# Side-chain swaps in a minibinder against a Halomonas protein

The target is a putative DNA-binding domain-containing protein from Halomonas, possibly a single domain of it.

Target sequence: MSQLANWQKRFIDAIQQPGDAATDLGQRSGLDVYRNNIRTSLIEALAEAYPHTRQLLGERFFSGLANAYVQQTPPTDPRLNRYGANLAEQLDSLPSLNRYRFVADICRLERARLEVSHADEASALTVEQLATIDIESRHVAPVPASRCIHCRYDVEALWQSLEQGAPAAGLGDSGAGYWLAVRHHDRVRLTRLDGTAARLYRALDSESAFGDIFENLLTELDSTQVLGMALGNLIALGALRDATALSNDH

Starting binder: MVFSIVVVYALLDLAFESYEFVKDEKDDEQAEKVKKIMGKADDDGADEVSLDDLKALKRILNSKKGSKKEEKRQDRLEALDEFIQFFDDDDDDD

Backbone model:
Amino acid sequence: MSQLANWQKRFIDAIQQPGDAATDLGQRSGLDVYRNNIRTSLIEALAEAYPHTRQLLGERFFSGLANAYVQQTPPTDPRLNRYGANLAEQLDSLPSLNRYRFVADICRLERARLEVSHADEASALTVEQLATIDIESRHVAPVPASRCIHCRYDVEALWQSLEQGAPAAGLGDSGAGYWLAVRHHDRVRLTRLDGTAARLYRALDSESAFGDIFENLLTELDSTQVLGMALGNLIALGALRDATALSNDH
Amino acid sequence: MVFSIVVVYALLDLAFESYEFVKDEKDDEQAEKVKKIMGKADDDGADEVSLDDLKALKRILNSKKGSKKEEKRQDRLEALDEFIQFFDDDDDDD
């Protein structure tokens, strides 16, 4: 709704109408210069967002992928760190990589790390608060600076080797699993979640009291101890917030 | 196992599967051309496989249209066309 947003929309619309219809002279226009600069910036944004994916694919293939992505996906947000959010979905569709779908898992982890690093601040529940509040009456939700990521492959050793700049390790034997990306104390952490912690995180609903969510999960898991440990682990990671609506009566 | 570059392995898979397909079609001459492309990818990595090599592989696969294994041929062509597309995307300076 802002003046800047209106200008951006008009500018994006203009660059999506190639200059072939712009002038009878056939000369390059200032709009063509803007179009080339924006394309180059978008390609560079993809390369910066996905260094591990780029390492796995190699520069030649990644450059072709990035060009194809930019041709198909016009930007909708002036913040370049937001561009390329669904690159992993494009990777999953590539016939040339049909035996190498784990590359998309790495891409998803990189996207989540980037999104978490730029997400809004929120106060996380602490272990001390868990010991003193009636959490069953609270409405609990993930912090904005967290993401739960489903990976189809055991990419833990691969991810760690890429982070260390070491030769890329192979896949592990644990199969599909969930990861958590979370910013806590100004540091972004990616860690694998066990199945119970992932189910708890994914079941959170800020419109229900936490006690109801916990009880529903107990009917499926049948272990208060295991579910309670999962809650404690998520809180220790700084992944959860109190989303209870404020009231002057309370 | 240690991954160097996934695309090298993907290209080797494509080349090997294409070699086996052409060999099963009893075309030893064309199979040797595919084998040469395999050697380039294996020894020098995906970056040393030229666009001309990929287009030659495409011509070889197209020459086997109507095979009993037509679905496999089409699968190879889909992957190959994508390699050709992505390796041919550096002409924006021209």
């Amino acid at each position: 709704m802002s003046q800047l947003a209106n200008w951006q929309k008009r500018f994006i619309d203009a660059i999506q109408q190639p200059g072939d219809a712009a002038t009878d002279l056939g000369q390059r226009s200032g709009l063509d210069v803007y179009r080339n600069n924006i394309r180059t910036s978008l390609i560079e944004a993809l390369a910066e967002a996905y260094p591990h994916t780029r390492q796995l694919l190699g520069e030649r293939f990644f450059s072709g992928l990035a060009n194809a992505y930019v041709q198909q996906t016009p930007p909708t947000d002036p913040r370049l760190n937001r561009y390329g959010a669904n690159l992993a979905e494009q990777l999953d569709s590539l016939p040339s990589l049909n035996r190498y779908r784990f590359v998309a898992d790495i891409c998803r982890l990189e996207r989540a790390r980037l999104e978490v690093s730029h997400a809004d601040e929120a106060s996380a529940l602490t272990v001390e608060q868990l010991a003193t509040i009636d959490i069953e009456s609270r409405h609990v939700a993930p912090v904005p600076a967290s993401r739960c990521i489903h990976c189809r492959y055991d990419v833990e050793a691969l991810w760690q080797s890429l982070e260390q700049g070491a030769p890329a390790a192979g896949l592990g034997d644990s199969g599909a699993g969930y990861w958590l990306a979370v910013r806590h104390h100004d540091r972004v952490r990616l860690t694998r979640l066990d199945g119970t912690a992932a189910r708890l995180y994914r079941a959170l609903d800020s419109e229900s009291a936490f006690g109801d969510i916990f009880e529903n999960l107990l009917t499926e898991l049948d272990s208060t101890q295991v579910l309670g440990m999962a809650l404690g682990n998520l809180i220790a990671l700084g992944a959860l917030r109190d989303a209870t609506a404020l009231s002057n009566d309370h | 196992m240690v991954f160097s570059i996934v695309v090298v392995y993907a290209l080797l898979d494509l080349a090997f599967e294409s070699y086996e397909f052409v060999k099963d079609e009893k075309d030893d001459e064309q199979a040797e051309k595919v084998k040469k492309i395999m050697g380039k990818a294996d020894d020098d990595g995906a970056d040393e496989v030229s666009l001309d090599d990929l287009k030659a592989l495409k011509r070889i696969l197209n020459s086997k249209k109507g095979s009993k294994k037509e679905e496999k041929r089409q699968d190879r062509l889909e992957a190959l066309d994508e390699f050709i597309q992505f390796f041919d995307d550096d002409d924006d300076d021209d």

All structures and binding effects here are model predictions, not experimental findings.

## Ile5Lys + Phe87Ser

The modelled interface deteriorated sharply with Ile5Lys + Phe87Ser. In the binder's first helix, Ile5 had rested against the target's Leu57 and Gly58, whereas lysine found no steady partner. In its fourth helix, Phe87 had covered target Arg60 and Phe61, but serine made only a backbone hydrogen bond to Arg60. The pose shifted, probably because nonpolar contact was lost at both ends, and the starting design remained the parent.

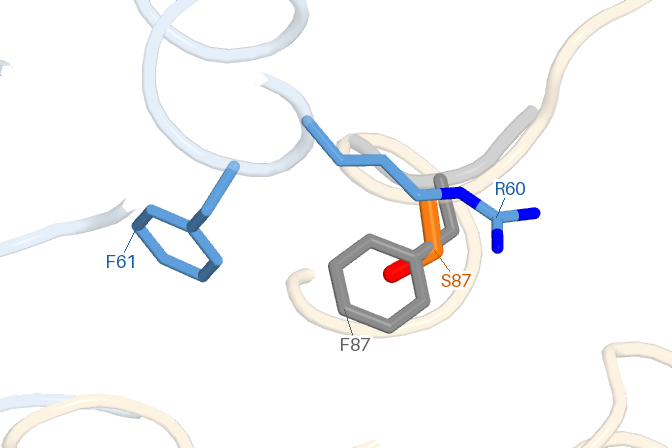
Phe87Ser beside target Arg60 and Phe61, with the old side chain gray, the new one orange and the target's residues blue. Only one of the repeated predictions is pictured each time, with dashes for its possible hydrogen bonds; some don't hold up in repeat predictions, and the text doesn't count them.

## Val7Asn + Phe86Lys

Val7Asn + Phe86Lys was predicted to impair binding severely. Binder Val7 had touched the target's Leu57 and Phe61, while Phe86 lay among target Phe61, Gly64, Leu65, Ala68 and Leu94. An amide and a charge likely suited this greasy surface poorly. The candidate could not be placed reliably and was dropped.

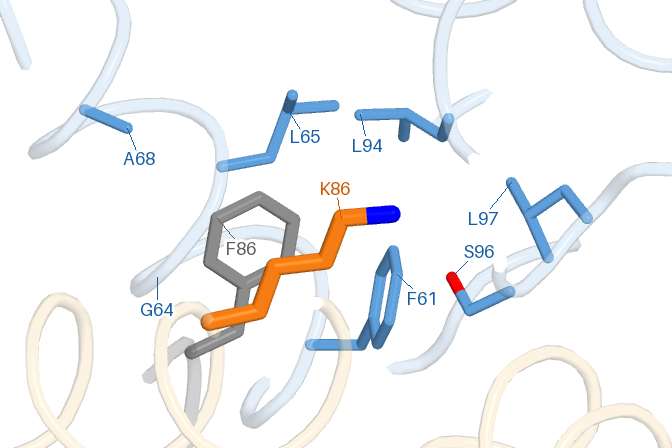
Phe86Lys laid onto the earlier pose, near target Phe61, Leu65, Ala68 and Leu94.

## Ala79Ile + Asp90Tyr

With Ala79Ile + Asp90Tyr, the modelled interface improved. Both sit in the binder's fourth helix. Alanine had reached only the target's Ser96, and the larger isoleucine added Pro95. Asp90 had lacked a stable contact, but tyrosine lay against target Glu59, Arg60 and Ser63. Binder Asp91 also gained a salt bridge to that arginine. Either swap may have helped, and both entered the new parent.

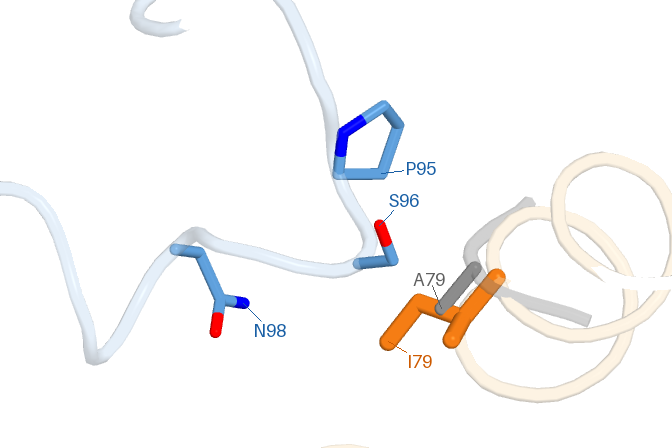
Ala79Ile beside target Pro95, Ser96 and Asn98.

## Glu17Gly + Phe86Ser

Predicted binding suffered badly under Glu17Gly + Phe86Ser, which left the pose uncertain. Glycine removed the acid that had paired with the target's Arg99 and may have loosened the binder's first helix. Serine was presumably too small and polar to replace the Phe86 ring. The parent stayed.

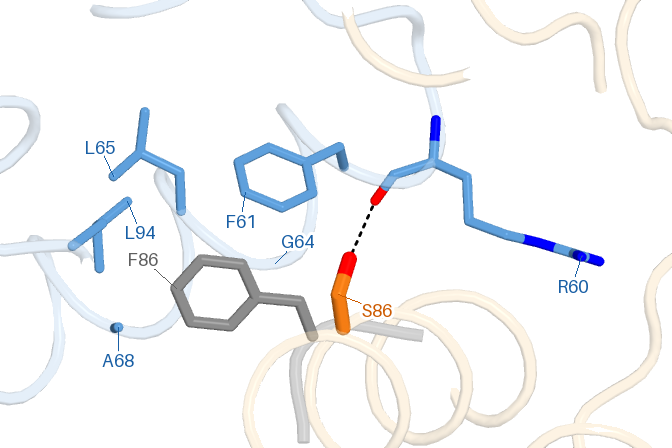
Phe86Ser with target Phe61, Gly64, Leu65, Ala68 and Leu94.

## Ile79Val + Asp89Asn

Ile79Val + Asp89Asn left the modelled interface essentially unchanged. Valine kept isoleucine's contacts with the target's Pro95 and Ser96, and asparagine touched target Asn67 as aspartate had. Neither the extra carbon nor the charge seemed to matter much, and the parent was retained.

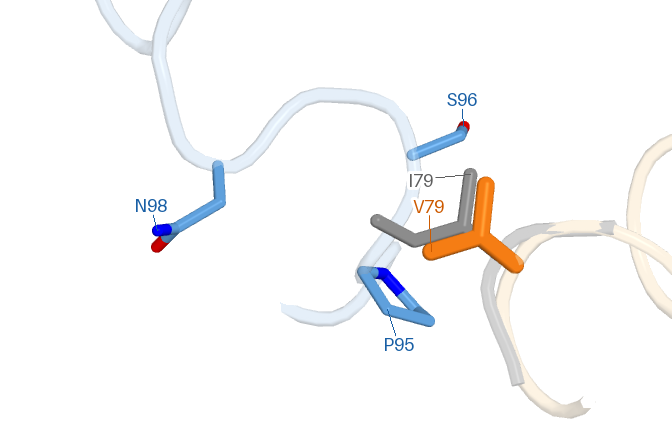
Ile79Val next to target Pro95, Ser96 and Asn98.

## Tyr9Phe + Phe86Gln

A large predicted loss of binding followed Tyr9Phe + Phe86Gln. Binder Tyr9 had leaned on the target's Tyr100, and phenylalanine preserved its ring. Glutamine at 86 was the more drastic change, giving a hydrophobic patch a polar partner. With no dependable pose, the two effects could not be separated, and both swaps were discarded.

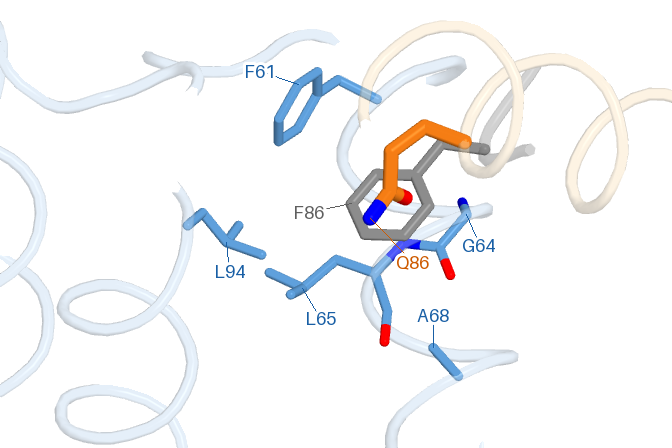
Phe86Gln among target Phe61, Gly64, Leu65, Ala68 and Leu94.

## Glu17Lys + Tyr90His

The modelled interface deteriorated with Glu17Lys + Tyr90His. Lysine put a positive charge where an acid had paired with the target's Arg99, and that contact vanished. Histidine gave up tyrosine's contacts with target Glu59, Arg60 and Ser63 and merely brushed Asn67. Binder Ala46 and Asp91 also lost their links to target Arg60. The parent stood.

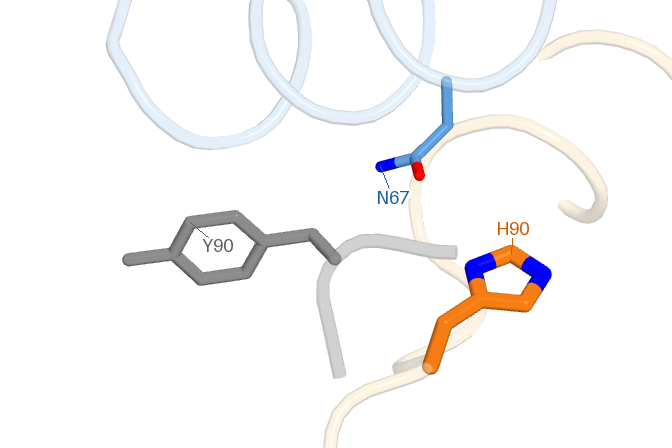
Tyr90His near target Asn67, with the old binder laid onto the new pose.

## Val6Met + Tyr9Phe

Val6Met + Tyr9Phe was predicted to impair binding heavily and was set aside. Binder Val6 had nestled among the target's Leu56, Tyr100, Phe102 and Val103, where the longer methionine may not fit. However, Tyr9Phe had now appeared in both this candidate and an earlier one without a trustworthy pose, so its missing hydroxyl could also matter.

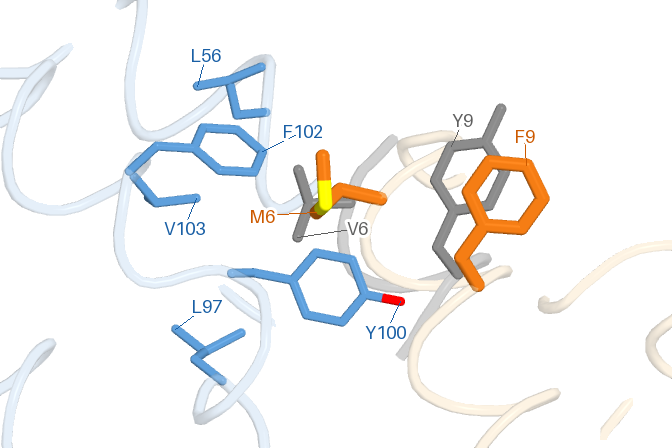
Val6Met + Tyr9Phe with target Leu56, Leu97, Tyr100, Phe102 and Val103.

## Asp53Glu + Asp88Glu

Asp53Glu + Asp88Glu made no real difference to predicted binding. These acids, in the binder's third and fourth helices, kept their charge and had no lasting target contact before or after lengthening. The parent carried on unchanged.

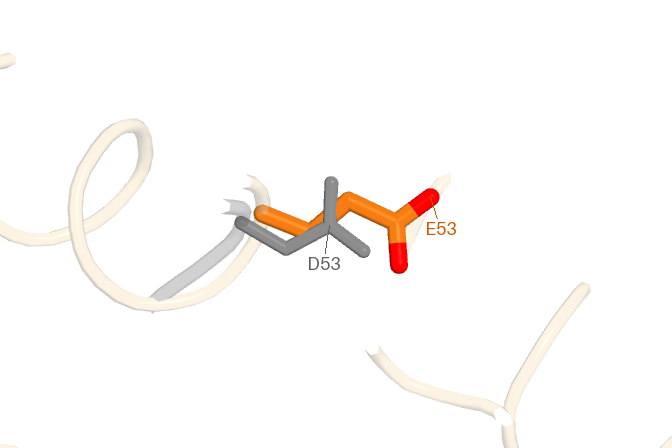
Asp53Glu, with no target residue close enough to be drawn.

## Val7Ile + Phe87Glu

After Val7Ile + Phe87Glu, the modelled interface deteriorated markedly. Isoleucine retained valine's contacts with the target's Leu57 and Phe61. Glutamate formed a salt bridge with target Arg60 but left Phe61, while binder Val6 lost its backbone bond to target Leu56 and binder Asp91 lost its salt bridge. The new charge pair apparently could not make up for the ring, though the bulkier isoleucine may have contributed. Neither swap was kept.

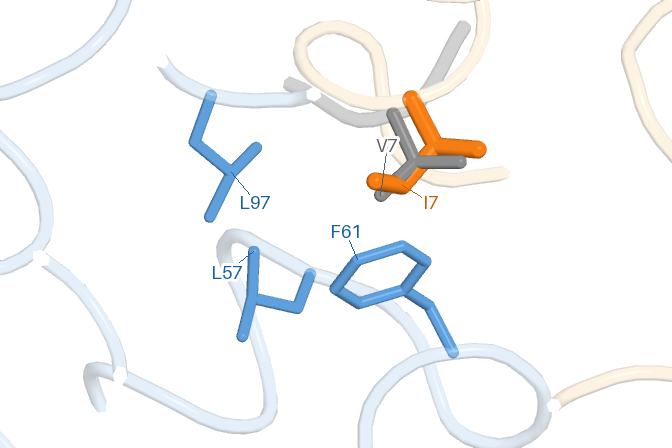
Val7Ile beside target Leu57, Phe61 and Leu97.

## Glu17Asp + Asp89Phe

Glu17Asp + Asp89Phe was predicted to improve binding. The shorter acid at 17 preserved the salt bridge to the target's Arg99. At 89, aspartate had met only target Asn67, whereas phenylalanine also spread over Ile43, Ser63 and Gly64. Glycine's lack of a side chain leaves room for a ring, making this added coverage the likelier cause. The pair was carried forward.

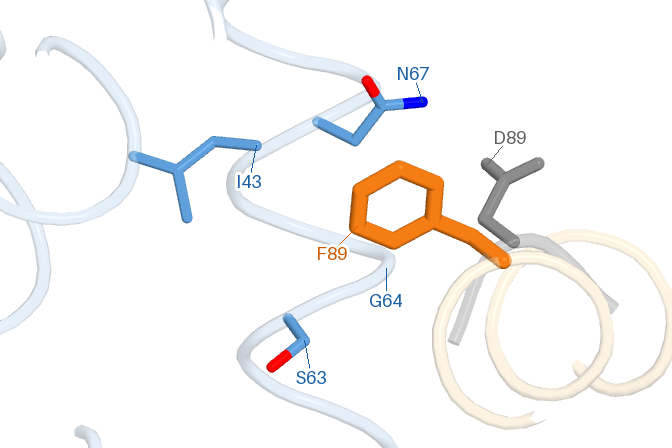
Asp89Phe with target Ile43, Ser63, Gly64 and Asn67.

## Phe3Glu + Ser50Thr

Predicted binding held about level with Phe3Glu + Ser50Thr. Both lie in binder loops. Phe3 had only grazed the target's Gln55, and glutamate made no steady contact. Threonine, like serine, just skimmed target Arg60. There seemed little to lose at either spot, and the parent stayed.

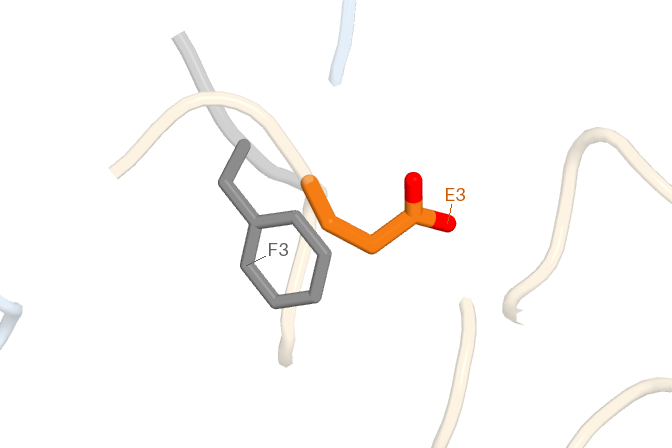
Phe3Glu, with no target residue near enough to be shown.

## Phe87Asp + Phe89Gln

The modelled interface deteriorated steeply under Phe87Asp + Phe89Gln. Aspartate paired with the target's Arg60 but abandoned Phe61. Glutamine kept target Asn67 and hydrogen-bonded to Gln71, yet lost Ile43, Ser63 and Gly64. The pose moved, suggesting that two polar links were a poor exchange for two aromatic faces. The candidate was dropped.

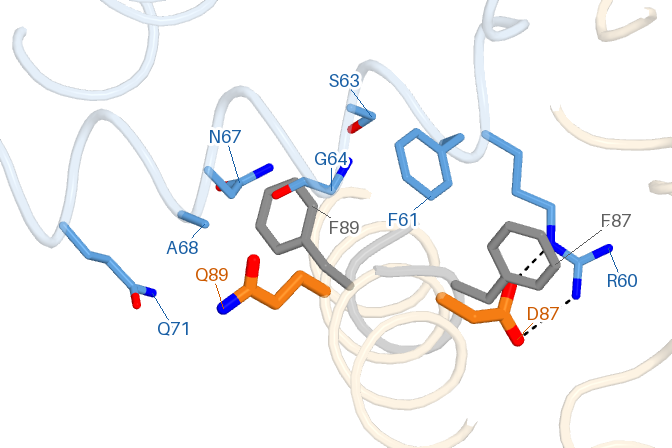
Phe87Asp + Phe89Gln near target Arg60, Phe61, Ser63, Gly64, Asn67 and Gln71.

## Ala10Leu + Val49Tyr

Ala10Leu + Val49Tyr was predicted to impair binding greatly. Leucine added the target's Ser96 to alanine's contact with Tyr100, but neighbouring binder Tyr9 lost both its packing and its backbone hydrogen bond with that tyrosine. In a binder loop, Tyr49 kept valine's backbone bond to target Arg60. Crowding at position 10 is a plausible, unproven explanation. The parent was retained.

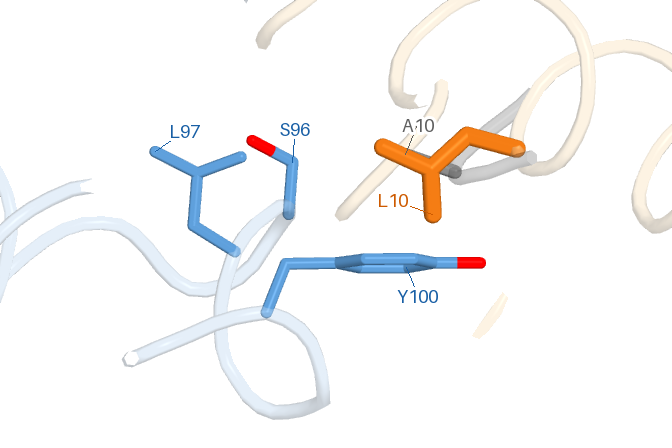
Ala10Leu beside target Ser96, Leu97 and Tyr100.

## Phe3Glu + Ser4Gly

Phe3Glu + Ser4Gly improved the modelled interface. Both old residues had touched the target only lightly. Gly4 now made a backbone-to-backbone hydrogen bond with target Gln55, and binder Ile5 made one with target Leu56. Glu3 lay against target Gln55 and Gly58 and bonded to the backbone of Glu59, despite their like charges. Since Phe3Glu had changed little alongside Ser50Thr, glycine's flexibility may have let this loop settle closer. This candidate became the parent.

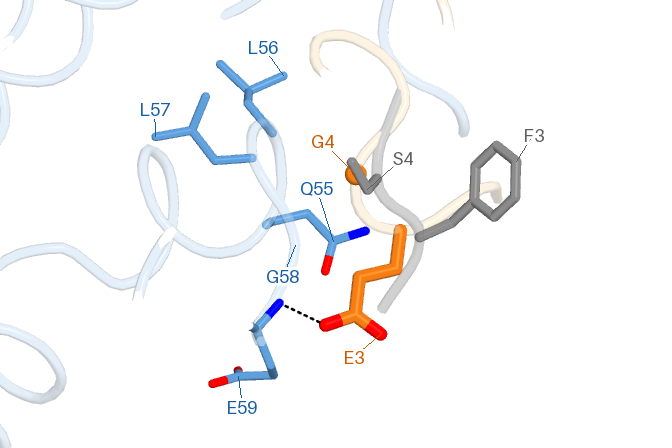
Phe3Glu + Ser4Gly along target Gln55, Leu56, Leu57, Gly58 and Glu59.

## Glu82Phe + Tyr90Gln

Predicted binding weakened with Glu82Phe + Tyr90Gln. Binder Glu82 had hydrogen-bonded to both the side chain and backbone of the target's Ser96. Phenylalanine kept target Leu94 and added Pro95, but could not make those bonds. Glutamine at 90 held only target Arg60, losing Glu59 and Ser63. Either loss could explain the decline, and the parent stayed.

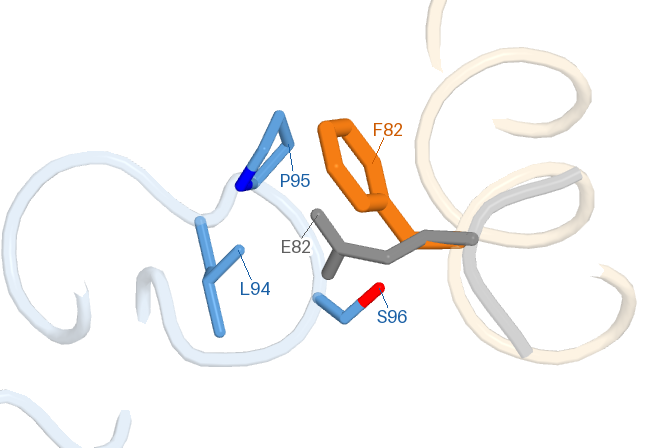
Glu82Phe beside target Leu94, Pro95 and Ser96.

## The final design

The best design combined Phe3Glu + Ser4Gly + Glu17Asp + Ala79Ile + Asp89Phe + Asp90Tyr. Its interface was modelled with confidence, and its predicted binding was far better than the starting design's.

Final binder: MVEGIVVVYALLDLAFDSYEFVKDEKDDEQAEKVKKIMGKADDDGADEVSLDDLKALKRILNSKKGSKKEEKRQDRLEILDEFIQFFDFYDDDD

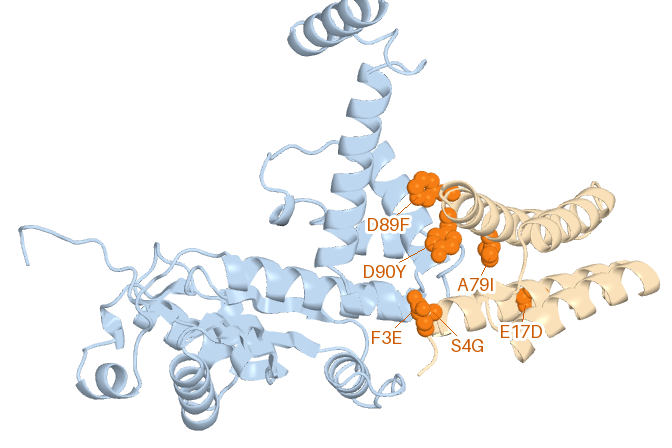
The final complex, with the target pale blue, the binder pale orange and side chains that differ from the start as orange spheres.

## What this target wants

The predictions favor an aromatic face on the binder's fourth helix: Phe86 on the target's Phe61, Leu65 and Leu94, Phe87 on target Arg60 and Phe61, and Phe89 and Tyr90 around target Ser63. In the first helix, they favor compact nonpolar residues at 6, 7 and 10, with Tyr9 against target Tyr100. Just before that helix, Glu3 with Gly4 suits close backbone pairing.

Around this core, the favored designs keep acids at binder 13 and 17 for target Arg99, at 82 for target Ser96 and at 91 for target Arg60. Isoleucine and valine appear equally suitable at 79.

Because swaps came in pairs, individual roles remain inferences. The clearest predicted liability is a polar or charged residue at binder 86 or 87, even one that gains a salt bridge. The predictions also caution against extra bulk at 6 or 10, losing the acid at 17 and replacing Tyr9 or Tyr90.